Scientist: How does an antibody grip a surface where greasy side chains lie among charged ones? The target is an HTH araC/xylS-type domain-containing protein from unclassified Acidobacteriota.

Its sequence: MKITDFIDNHPGKVDCNLDNICKQLGLALSGRQARRVFRRAMRIGFKEYLKKSRLAFAAEQLKKTTTVPIKAIAADAGYERTAEFGRSFKSLFLLSPTEFRAVWRQNKRAA

The starting Fv: VH: EVQLVESGGGLVRPGRSLRLSCTVSGFPVSDLAISWVRQAPGKGLEWISFINSKAYDSTKEYAASVKGRFTISRDDSKNIAYLQMNSLKTEDTAVYYCTRVTDTSGRPGGPGVMDVWGQGTTVTVSS VL: DIQMTQSPSSLSASVGDRVTITCRTSQDISSDLAWYQQKPGKAPKLLIFDAPMRYTGVPSRFSGSGSGTVFTLTISSLQPEDFAAYYCQQGKSFPLTFGQGTRLEIK

The two are predicted to dock like this:
Amino acid sequence: MKITDFIDNHPGKVDCNLDNICKQLGLALSGRQARRVFRRAMRIGFKEYLKKSRLAFAAEQLKKTTTVPIKAIAADAGYERTAEFGRSFKSLFLLSPTEFRAVWRQNKRAA
Amino acid sequence: EVQLVESGGGLVRPGRSLRLSCTVSGFPVSDLAISWVRQAPGKGLEWISFINSKAYDSTKEYAASVKGRFTISRDDSKNIAYLQMNSLKTEDTAVYYCTRVTDTSGRPGGPGVMDVWGQGTTVTVSS
Amino acid sequence: DIQMTQSPSSLSASVGDRVTITCRTSQDISSDLAWYQQKPGKAPKLLIFDAPMRYTGVPSRFSGSGSGTVFTLTISSLQPEDFAAYYCQQGKSFPLTFGQGTRLEIK
């Protein structure tokens, strides 16, 4: 699906407004039409898909570095507020961003 | 903090029906993926049923051992998930747990892990 | 269906011992493997998810490893509270399946 490919490449840069995404991709769909088509095709709502994609992107960044502040990783994933990022991240990955990075680092050292 | 409390267990004769409830607090049940897991006396854990969140169209799954006899559902207004158990057999005797299932993959699709468990409710099916 | 086989089924160990429990899967599950601890009369508790990721609040003596079809749970120095049953679970596909369990007893 064109919209999912667009999100997955750059989730932190993706506007949460499907009207804008459709314009960027040259699709002749309103945001409401696109949301309906997305749910039918993917069997998940657009907002939840974007949220999971952004958090997965953040998790990969946390694995790559120990020096980038959590605030910067949150911003790169499209979150304006670090507190919201922390809660959303923990709801998906069961750990806070700080815990996730610490546990990942410990696992790499033990290998 | 999400909490799950099971209720509705008891003693029942084979062939009869029983409905278990999973009362959810701290989060809307419609935003959770819920499973039922049972444990027969002295035995291991067996997953038996699953209902996904509303974001995933509330899709349902069943283990072969209960398919056609058990039905998972939820009532969003009461914040309760249910397991309707029909045509009960002696081998259905177990402690029944409801669980929150979290898909940690970051992508749609996988069922995931059970990070929150209730205390369990006991169902005994005996002549 | 993905079959999960734990070994050993039971073992006896002393406080301070290092213990390893193995979980083998009938199909490749990548890293979608969780470990649970269950004490008598209690619900299971999540210890490890996504193969090596320790859940919040779990002591660092618990570690998980593996990918694909072979996974391990290691307890580096047993404490009295660690004597329990342990279960692996695959989270890759329905039906969700558990290993048969490992009962860890005090020697």
């Amino acid at each position: 699906m064109k919209i999912t490919d667009f999100i997955d490449n750059h989730p932190g840069k993706v506007d949460c407004n499907l009207d804008n995404i459709c314009k960027q991709l040259g699709l002749a769909l309103s945001g409401r039409q696109a949301r309906r088509v997305f749910r039918r095709a993917m069997r998940i709502g657009f907002k939840e898909y974007l949220k999971k994609s952004r958090l997965a992107f953040a998790a990969e960044q946390l694995k790559k570095t120990t020096t980038v502040p959590i605030k910067a990783i949150a911003a790169d994933a499209g979150y304006e507020r670090t507190a919201e990022f922390g809660r959303s991240f923990k709801s998906l990955f069961l750990l806070s961003p700080t815990e996730f990075r610490a546990v990942w680092r410990q696992n790499k050292r033990a290998a | 903090e999400v909490q799950l409390v099971e209720s509705g267990g008891g003693l029942v004769r084979p062939g009869r029906s029983l409905r278990l409830s999973c009362t959810v607090s701290g989060f809307p049940v419609s935003d959770l993926a819920i499973s039922w897991v049972r444990q027969a006396p002295g035995k291991g854990l067996e997953w038996i049923s699953f209902i996904n969140s509303k974001a995933y169209d509330s899709t349902k799954e069943y283990a072969a051992s209960v398919k056609g006899r058990f039905t998972i559902s939820r009532d969003d207004s009461k914040n309760i998930a249910y397991l309707q158990m029909n045509s009960l057999k002696t081998e259905d005797t177990a402690v029944y747990y409801c669980t929150r299932v979290t898909d940690t993959s970051g992508r749609p699709g996988g069922p995931g892990v059970m990070d929150v468990w209730g205390q369990g409710t006991t169902v005994t099916v005996s002549s | 269906d993905i079959q999960m086989t734990q070994s050993p089924s039971s073992l006896s160990a002393s406080v301070g011992d290092r213990v390893t429990i193995t979980c083998r899967t009938s199909q490749d599950i990548s890293s979608d493997l969780a470990w649970y601890q269950q004490k008598p009369g209690k619900a299971p508790k999540l210890l490890i998810f996504d193969a090596p990721m320790r859940y919040t609040g779990v002591p660092s003596r618990f570690s998980g490893s593996g990918s694909g079809t072979v996974f391990t749970l290691t307890i580096s120095s047993l404490q009295p509270e660690d004597f329990a049953a342990y279960y692996c679970q695959q989270g890759k596909s329905f039906p969700l399946t558990f290993g048969q369990g490992t009962r860890l007893e005090i020697k």

Colleague: It has to cover target I44, F93, L94 and F100 while accommodating R39, K52 and E99. Nothing here has been made or assayed; structures and outcomes alike are computed. Numbering is sequential along the heavy chain (HC), light chain (LC) and target. Each mutant is compared with the template, the best design so far.

Scientist: Is HC A55L/Y56N predicted to engage the target more strongly?

Colleague: No, less strongly, by prediction. HC L55 still touches target E48 but loses alanine's backbone hydrogen bonds to R39 and G45. HC N56 gives up tyrosine's bond to target K52 and only grazes I44. Either loss could matter.

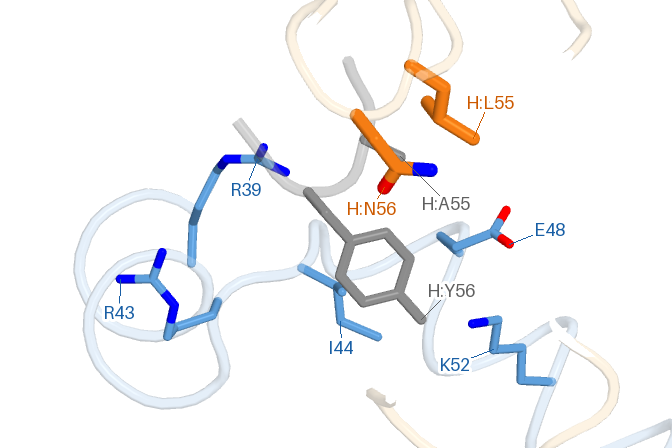
HC A55L/Y56N near target R39, I44, E48 and K52, with old side chains gray, new ones orange and target residues blue. The close-ups each come from a single predicted structure, whose polar contacts are dashed; the text goes by what most predictions agree on, which may be fewer bonds.

Scientist: Does HC Y56E/T104L gain or lose predicted affinity?

Colleague: It loses much of its predicted affinity, with no dependable binding geometry. In the template, HC Y56 meets target I44 and K52, and HC T104 rests on F93 and L94. What replaces those contacts is unknown.

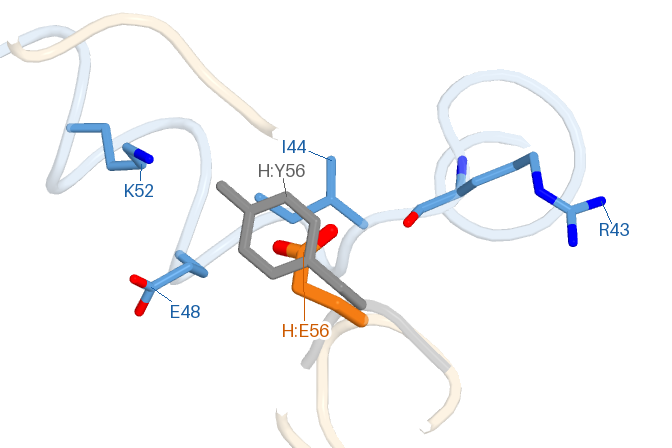
HC Y56E laid onto the template's pose, near target I44, E48 and K52.

Scientist: Which way does HC Y56W/R107V move computed binding?

Colleague: Downward, in the model. HC W56 spreads over target R43, I44 and K52 without tyrosine's hydrogen bond. HC V107 leans on target Y49, where arginine merely brushed K52. The added packing may not repay the lost polar groups.

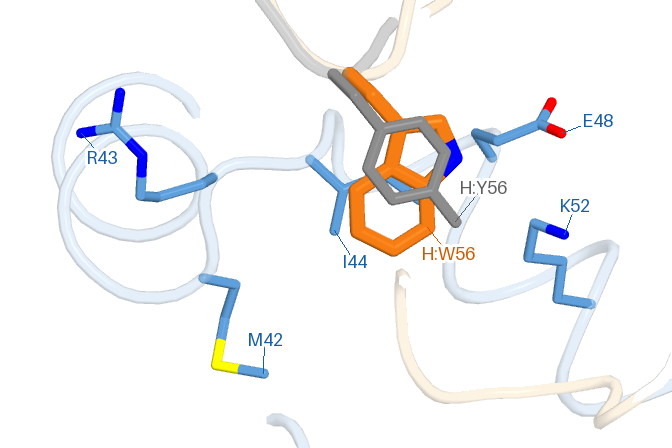
HC Y56W near target R43, I44 and K52.

Scientist: Is weaker binding predicted for HC D103F with LC P52L?

Colleague: Yes, far weaker binding is predicted, and the antibody's placement is uncertain. Phenylalanine cannot reproduce HC D103's salt bridge to target K52, a plausible cost. But LC P52, which contacts target N107, changes too.

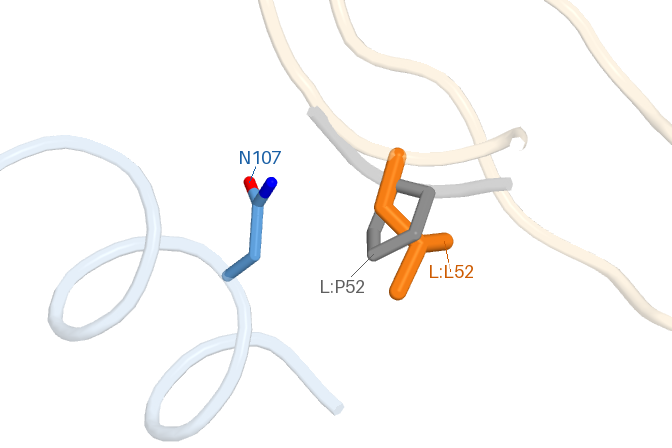
LC P52L beside target N107.

Scientist: Is LC Y55L/T56L expected to bind more tightly?

Colleague: No, it is predicted to bind less tightly. LC L55 touches target L94 as tyrosine did, while LC L56 trades a hydrogen bond to target E99 for simple packing. That carboxylate may miss its hydroxyl partner.

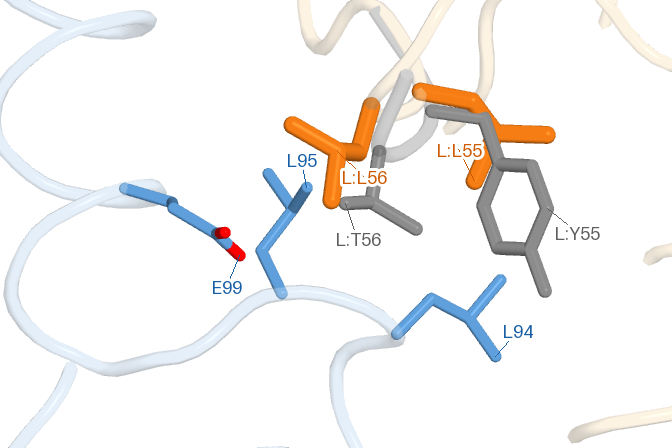
LC Y55L/T56L near target L94, L95 and E99.

Scientist: Does LC P52T gain or lose modelled affinity?

Colleague: It gains predicted affinity and becomes the template. The backbone bond to target N107 remains, and proline's packing gives way to a further hydrogen bond. Threonine's hydroxyl probably suits the asparagine amide.

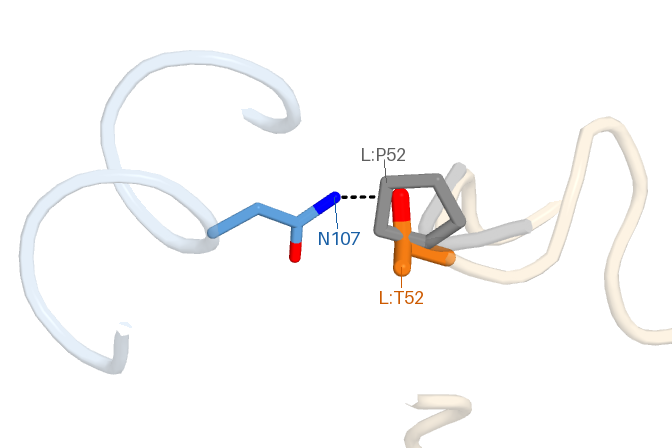
LC P52T beside target N107.

Scientist: In which direction does HC G110P shift predicted binding?

Colleague: Computed binding deteriorates. Neither residue steadily touches the target. HC V113 gains target L94, but HC A55 loses its bond to G45 and HC T102 leaves L92. Proline's rigidity may reshape this third heavy-chain loop.

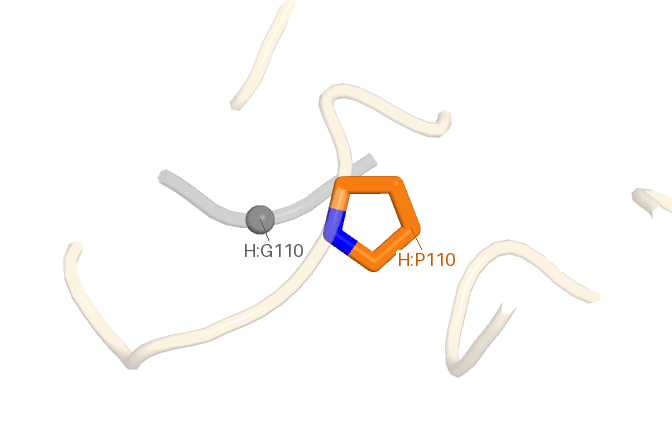
HC G110P, with no target residue close enough to draw.

Scientist: Is LC T52L/K92R expected to bind less well than the template?

Colleague: Yes, weaker binding is expected. LC L52 keeps only the backbone bond to target N107, and LC position 92 has no steady contact either way. That fits a useful threonine hydroxyl.

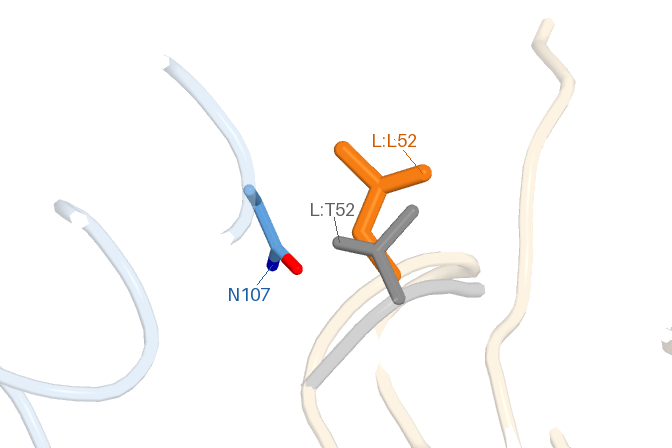
LC T52L beside target N107.

Scientist: Will HC T104E with LC T56D engage more strongly in the model?

Colleague: No, far less strongly in the prediction, which cannot place it reliably. HC T104 lay against target L94, and LC T56 bonded to E99. Carboxylates beside a leucine and another acid could both be costly.

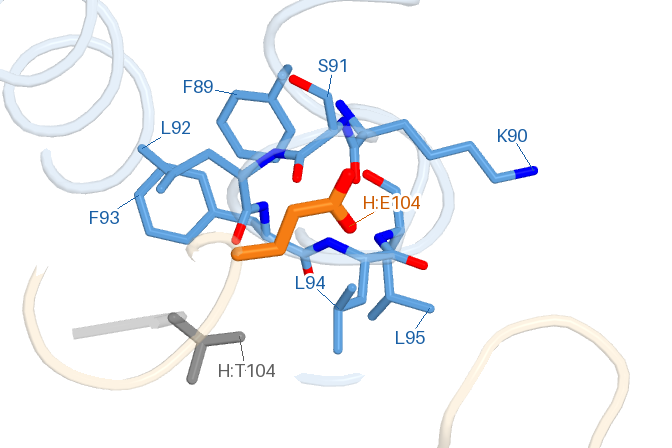
HC T104E laid onto the template's pose, near target L92, F93 and L94.

Scientist: Does computed affinity rise or fall with HC Y56L/T104V?

Colleague: Predicted affinity falls sharply. Packing on target I44 and L94 survives, but HC position 56 loses its bond to target K52, and HC A55 releases G45 and E48. Hydrophobic contact alone seems insufficient here.

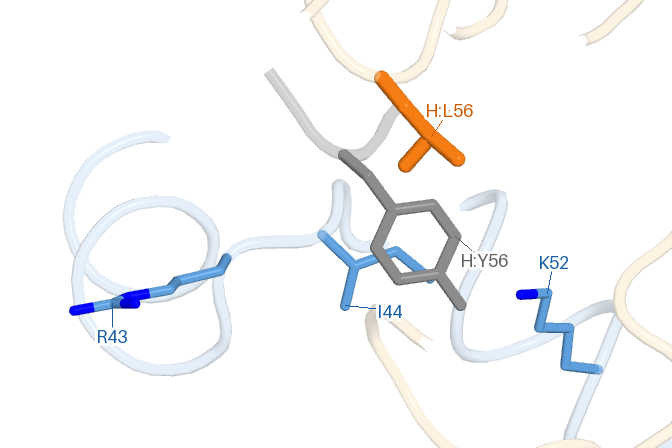
HC Y56L near target R43, I44 and K52.

Scientist: Which way does predicted binding go for HC Y56S with LC R54Y?

Colleague: Steeply downward, as modelled, without a trustworthy arrangement. Serine is probably too short to span target I44 and K52 as tyrosine does, and the LC arginine that bonded to target Q106 is also gone.

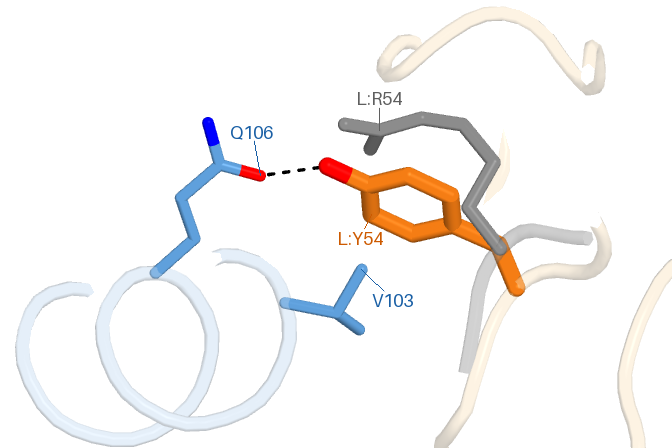
LC R54Y near target V103 and Q106.

Scientist: Would you expect HC T59D with LC M53R to bind less well?

Colleague: Yes, much weaker binding is expected, with no clear docking position. HC T59 had no steady contact, whereas LC M53 nestled against target F100 and V103. I suspect that greasy patch tolerates charge poorly.

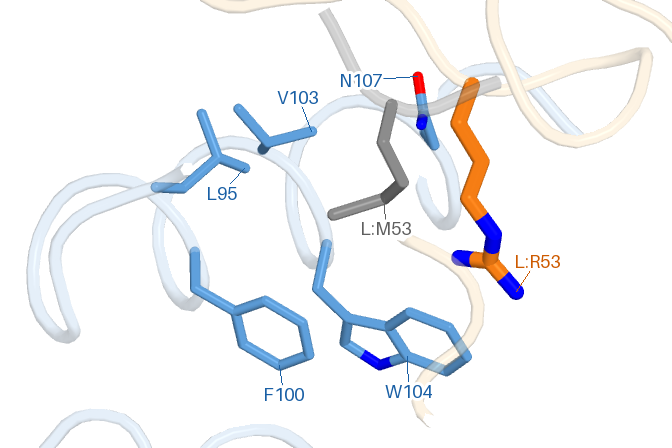
LC M53R near target F100, V103 and W104.

Scientist: Is HC T102R/R107Q predicted to hold the target more firmly?

Colleague: No, much less firmly, by prediction. HC R102 keeps target L94 and swaps L92 for packing and hydrogen bonds at S91. HC Q107 loses arginine's faint touch on target K52. These contacts don't explain so large a drop.

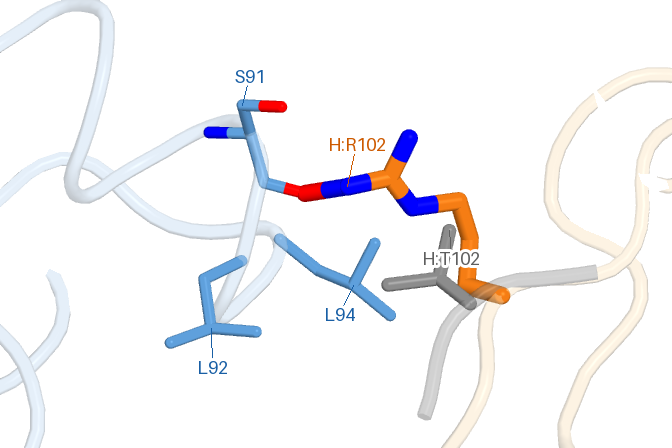
HC T102R near target S91, L92 and L94.

Scientist: Does HC P108F/D115H gain or lose predicted affinity?

Colleague: It gains, in the model, and both substitutions enter the template. Where proline touched target Y49, HC F108 also reaches I44 and K52. HC H115 keeps aspartate's contact with target L94 without the negative charge. Either may help, even though HC A55 loses its bond to target G45.

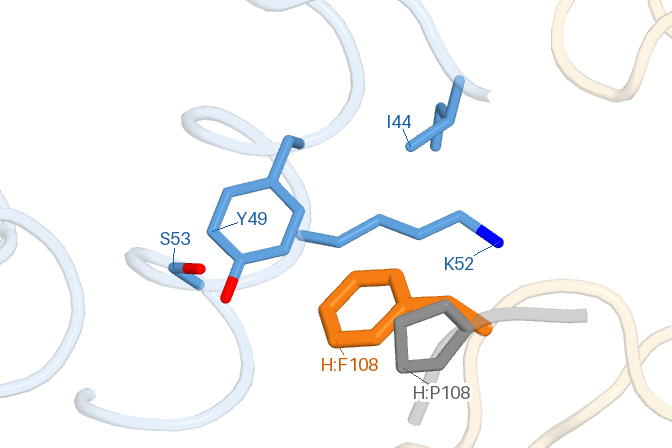
HC P108F near target I44, Y49, K52 and S53.

Scientist: What direction does modelled binding take with LC T56V?

Colleague: Downward, by prediction. Valine resembles threonine in shape but lacks the hydroxyl, so the bond to target E99 becomes a light brush with L95 and E99. This lone substitution supports the earlier suspicion about that hydroxyl.

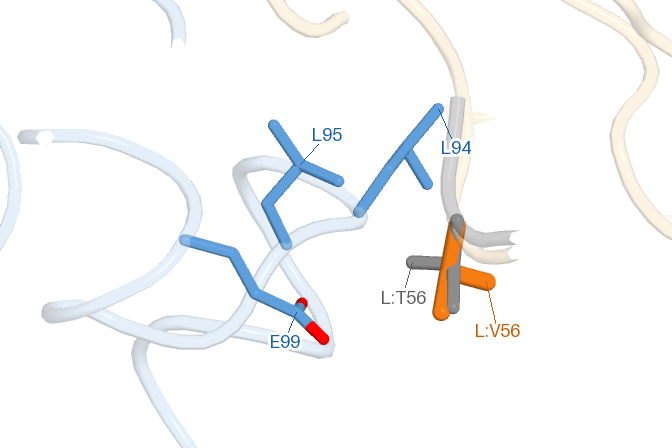
LC T56V near target L94, L95 and E99.

Scientist: Is weaker binding expected from HC D57Y/G110P?

Colleague: No, better binding is predicted, and both carry forward. HC Y57 exchanges a salt bridge with target R39 for packing on R39, R43 and I44, plus a bond to the G45 backbone. HC P110 sits on target F93 and L94, where glycine had no steady contact. Some neighboring contacts go, but HC A55 regains G45. Proline alone hurt an earlier template, so its effect may depend on context, or tyrosine may outweigh it.

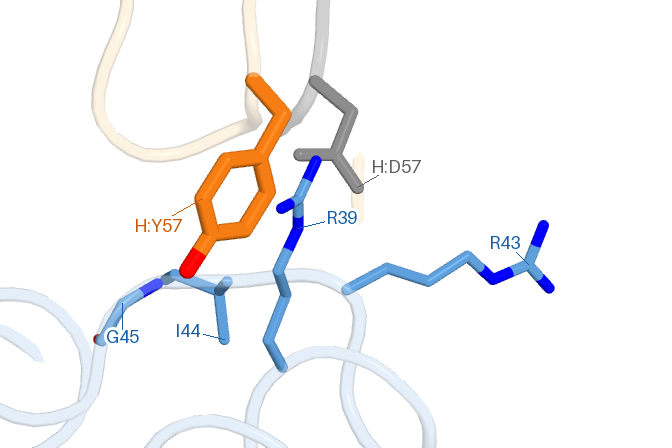
HC D57Y near target R39, R43, I44 and G45.

Scientist: Is HC Y57G/G109S predicted to engage more strongly?

Colleague: No, less strongly, as computed. HC G57 only skims target R39, surrendering tyrosine's packing and hydrogen bond. HC S109 loses glycine's faint contact with target L92 and F93, and HC P110 leaves F93. The missing ring is a likely cause, though not an isolated one.

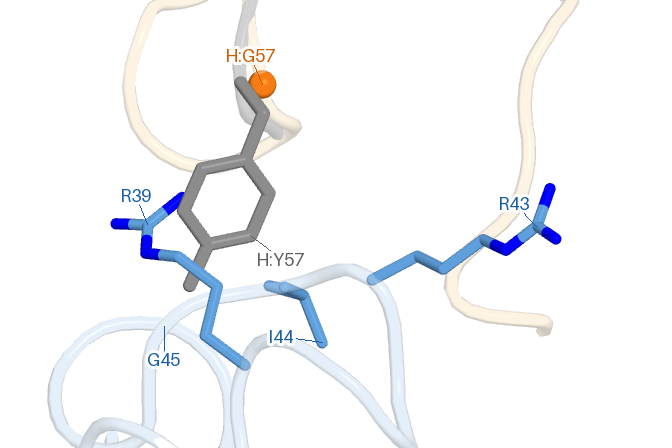
HC Y57G near target R39, R43, I44 and G45.

Scientist: Which design is best overall?

Colleague: The one with HC D57Y/P108F/G110P/D115H and LC P52T. It is predicted to bind far better than the start, with a confidently modelled interface.

Its sequence: VH: EVQLVESGGGLVRPGRSLRLSCTVSGFPVSDLAISWVRQAPGKGLEWISFINSKAYYSTKEYAASVKGRFTISRDDSKNIAYLQMNSLKTEDTAVYYCTRVTDTSGRFGPPGVMHVWGQGTTVTVSS VL: DIQMTQSPSSLSASVGDRVTITCRTSQDISSDLAWYQQKPGKAPKLLIFDATMRYTGVPSRFSGSGSGTVFTLTISSLQPEDFAAYYCQQGKSFPLTFGQGTRLEIK

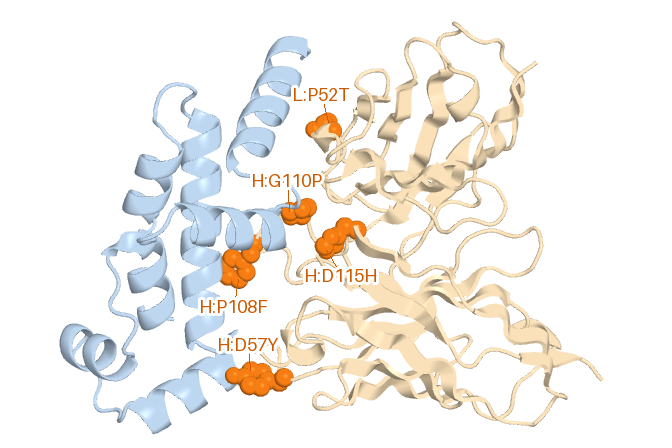
The final complex, target pale blue and binder pale orange, with side chains that differ from the start as orange spheres.

Scientist: So what does this target want from a binder?

Colleague: The predictions favor aromatic rings at HC 56 and 57, around target I44, and at HC 108, against Y49 and K52. Every mutant replacing HC Y56 fares worse, though always with a second substitution, and its bond to K52 is absent from the final model. Target L94 is surrounded by HC T102, P110, V113 and H115 and LC F49 and Y55, while LC M53 covers target F100, V103 and W104.

The clearest evidence favors small hydroxyl side chains at LC 52 and 56, facing target N107 and E99. The final model also retains HC A55's backbone bond to target G45 and pairs HC D103 with target K52 and HC R107 with target D8. The predictions argue against replacing those polar partners with greasy side chains and, more tentatively, against adding charge beside the hydrophobic patches.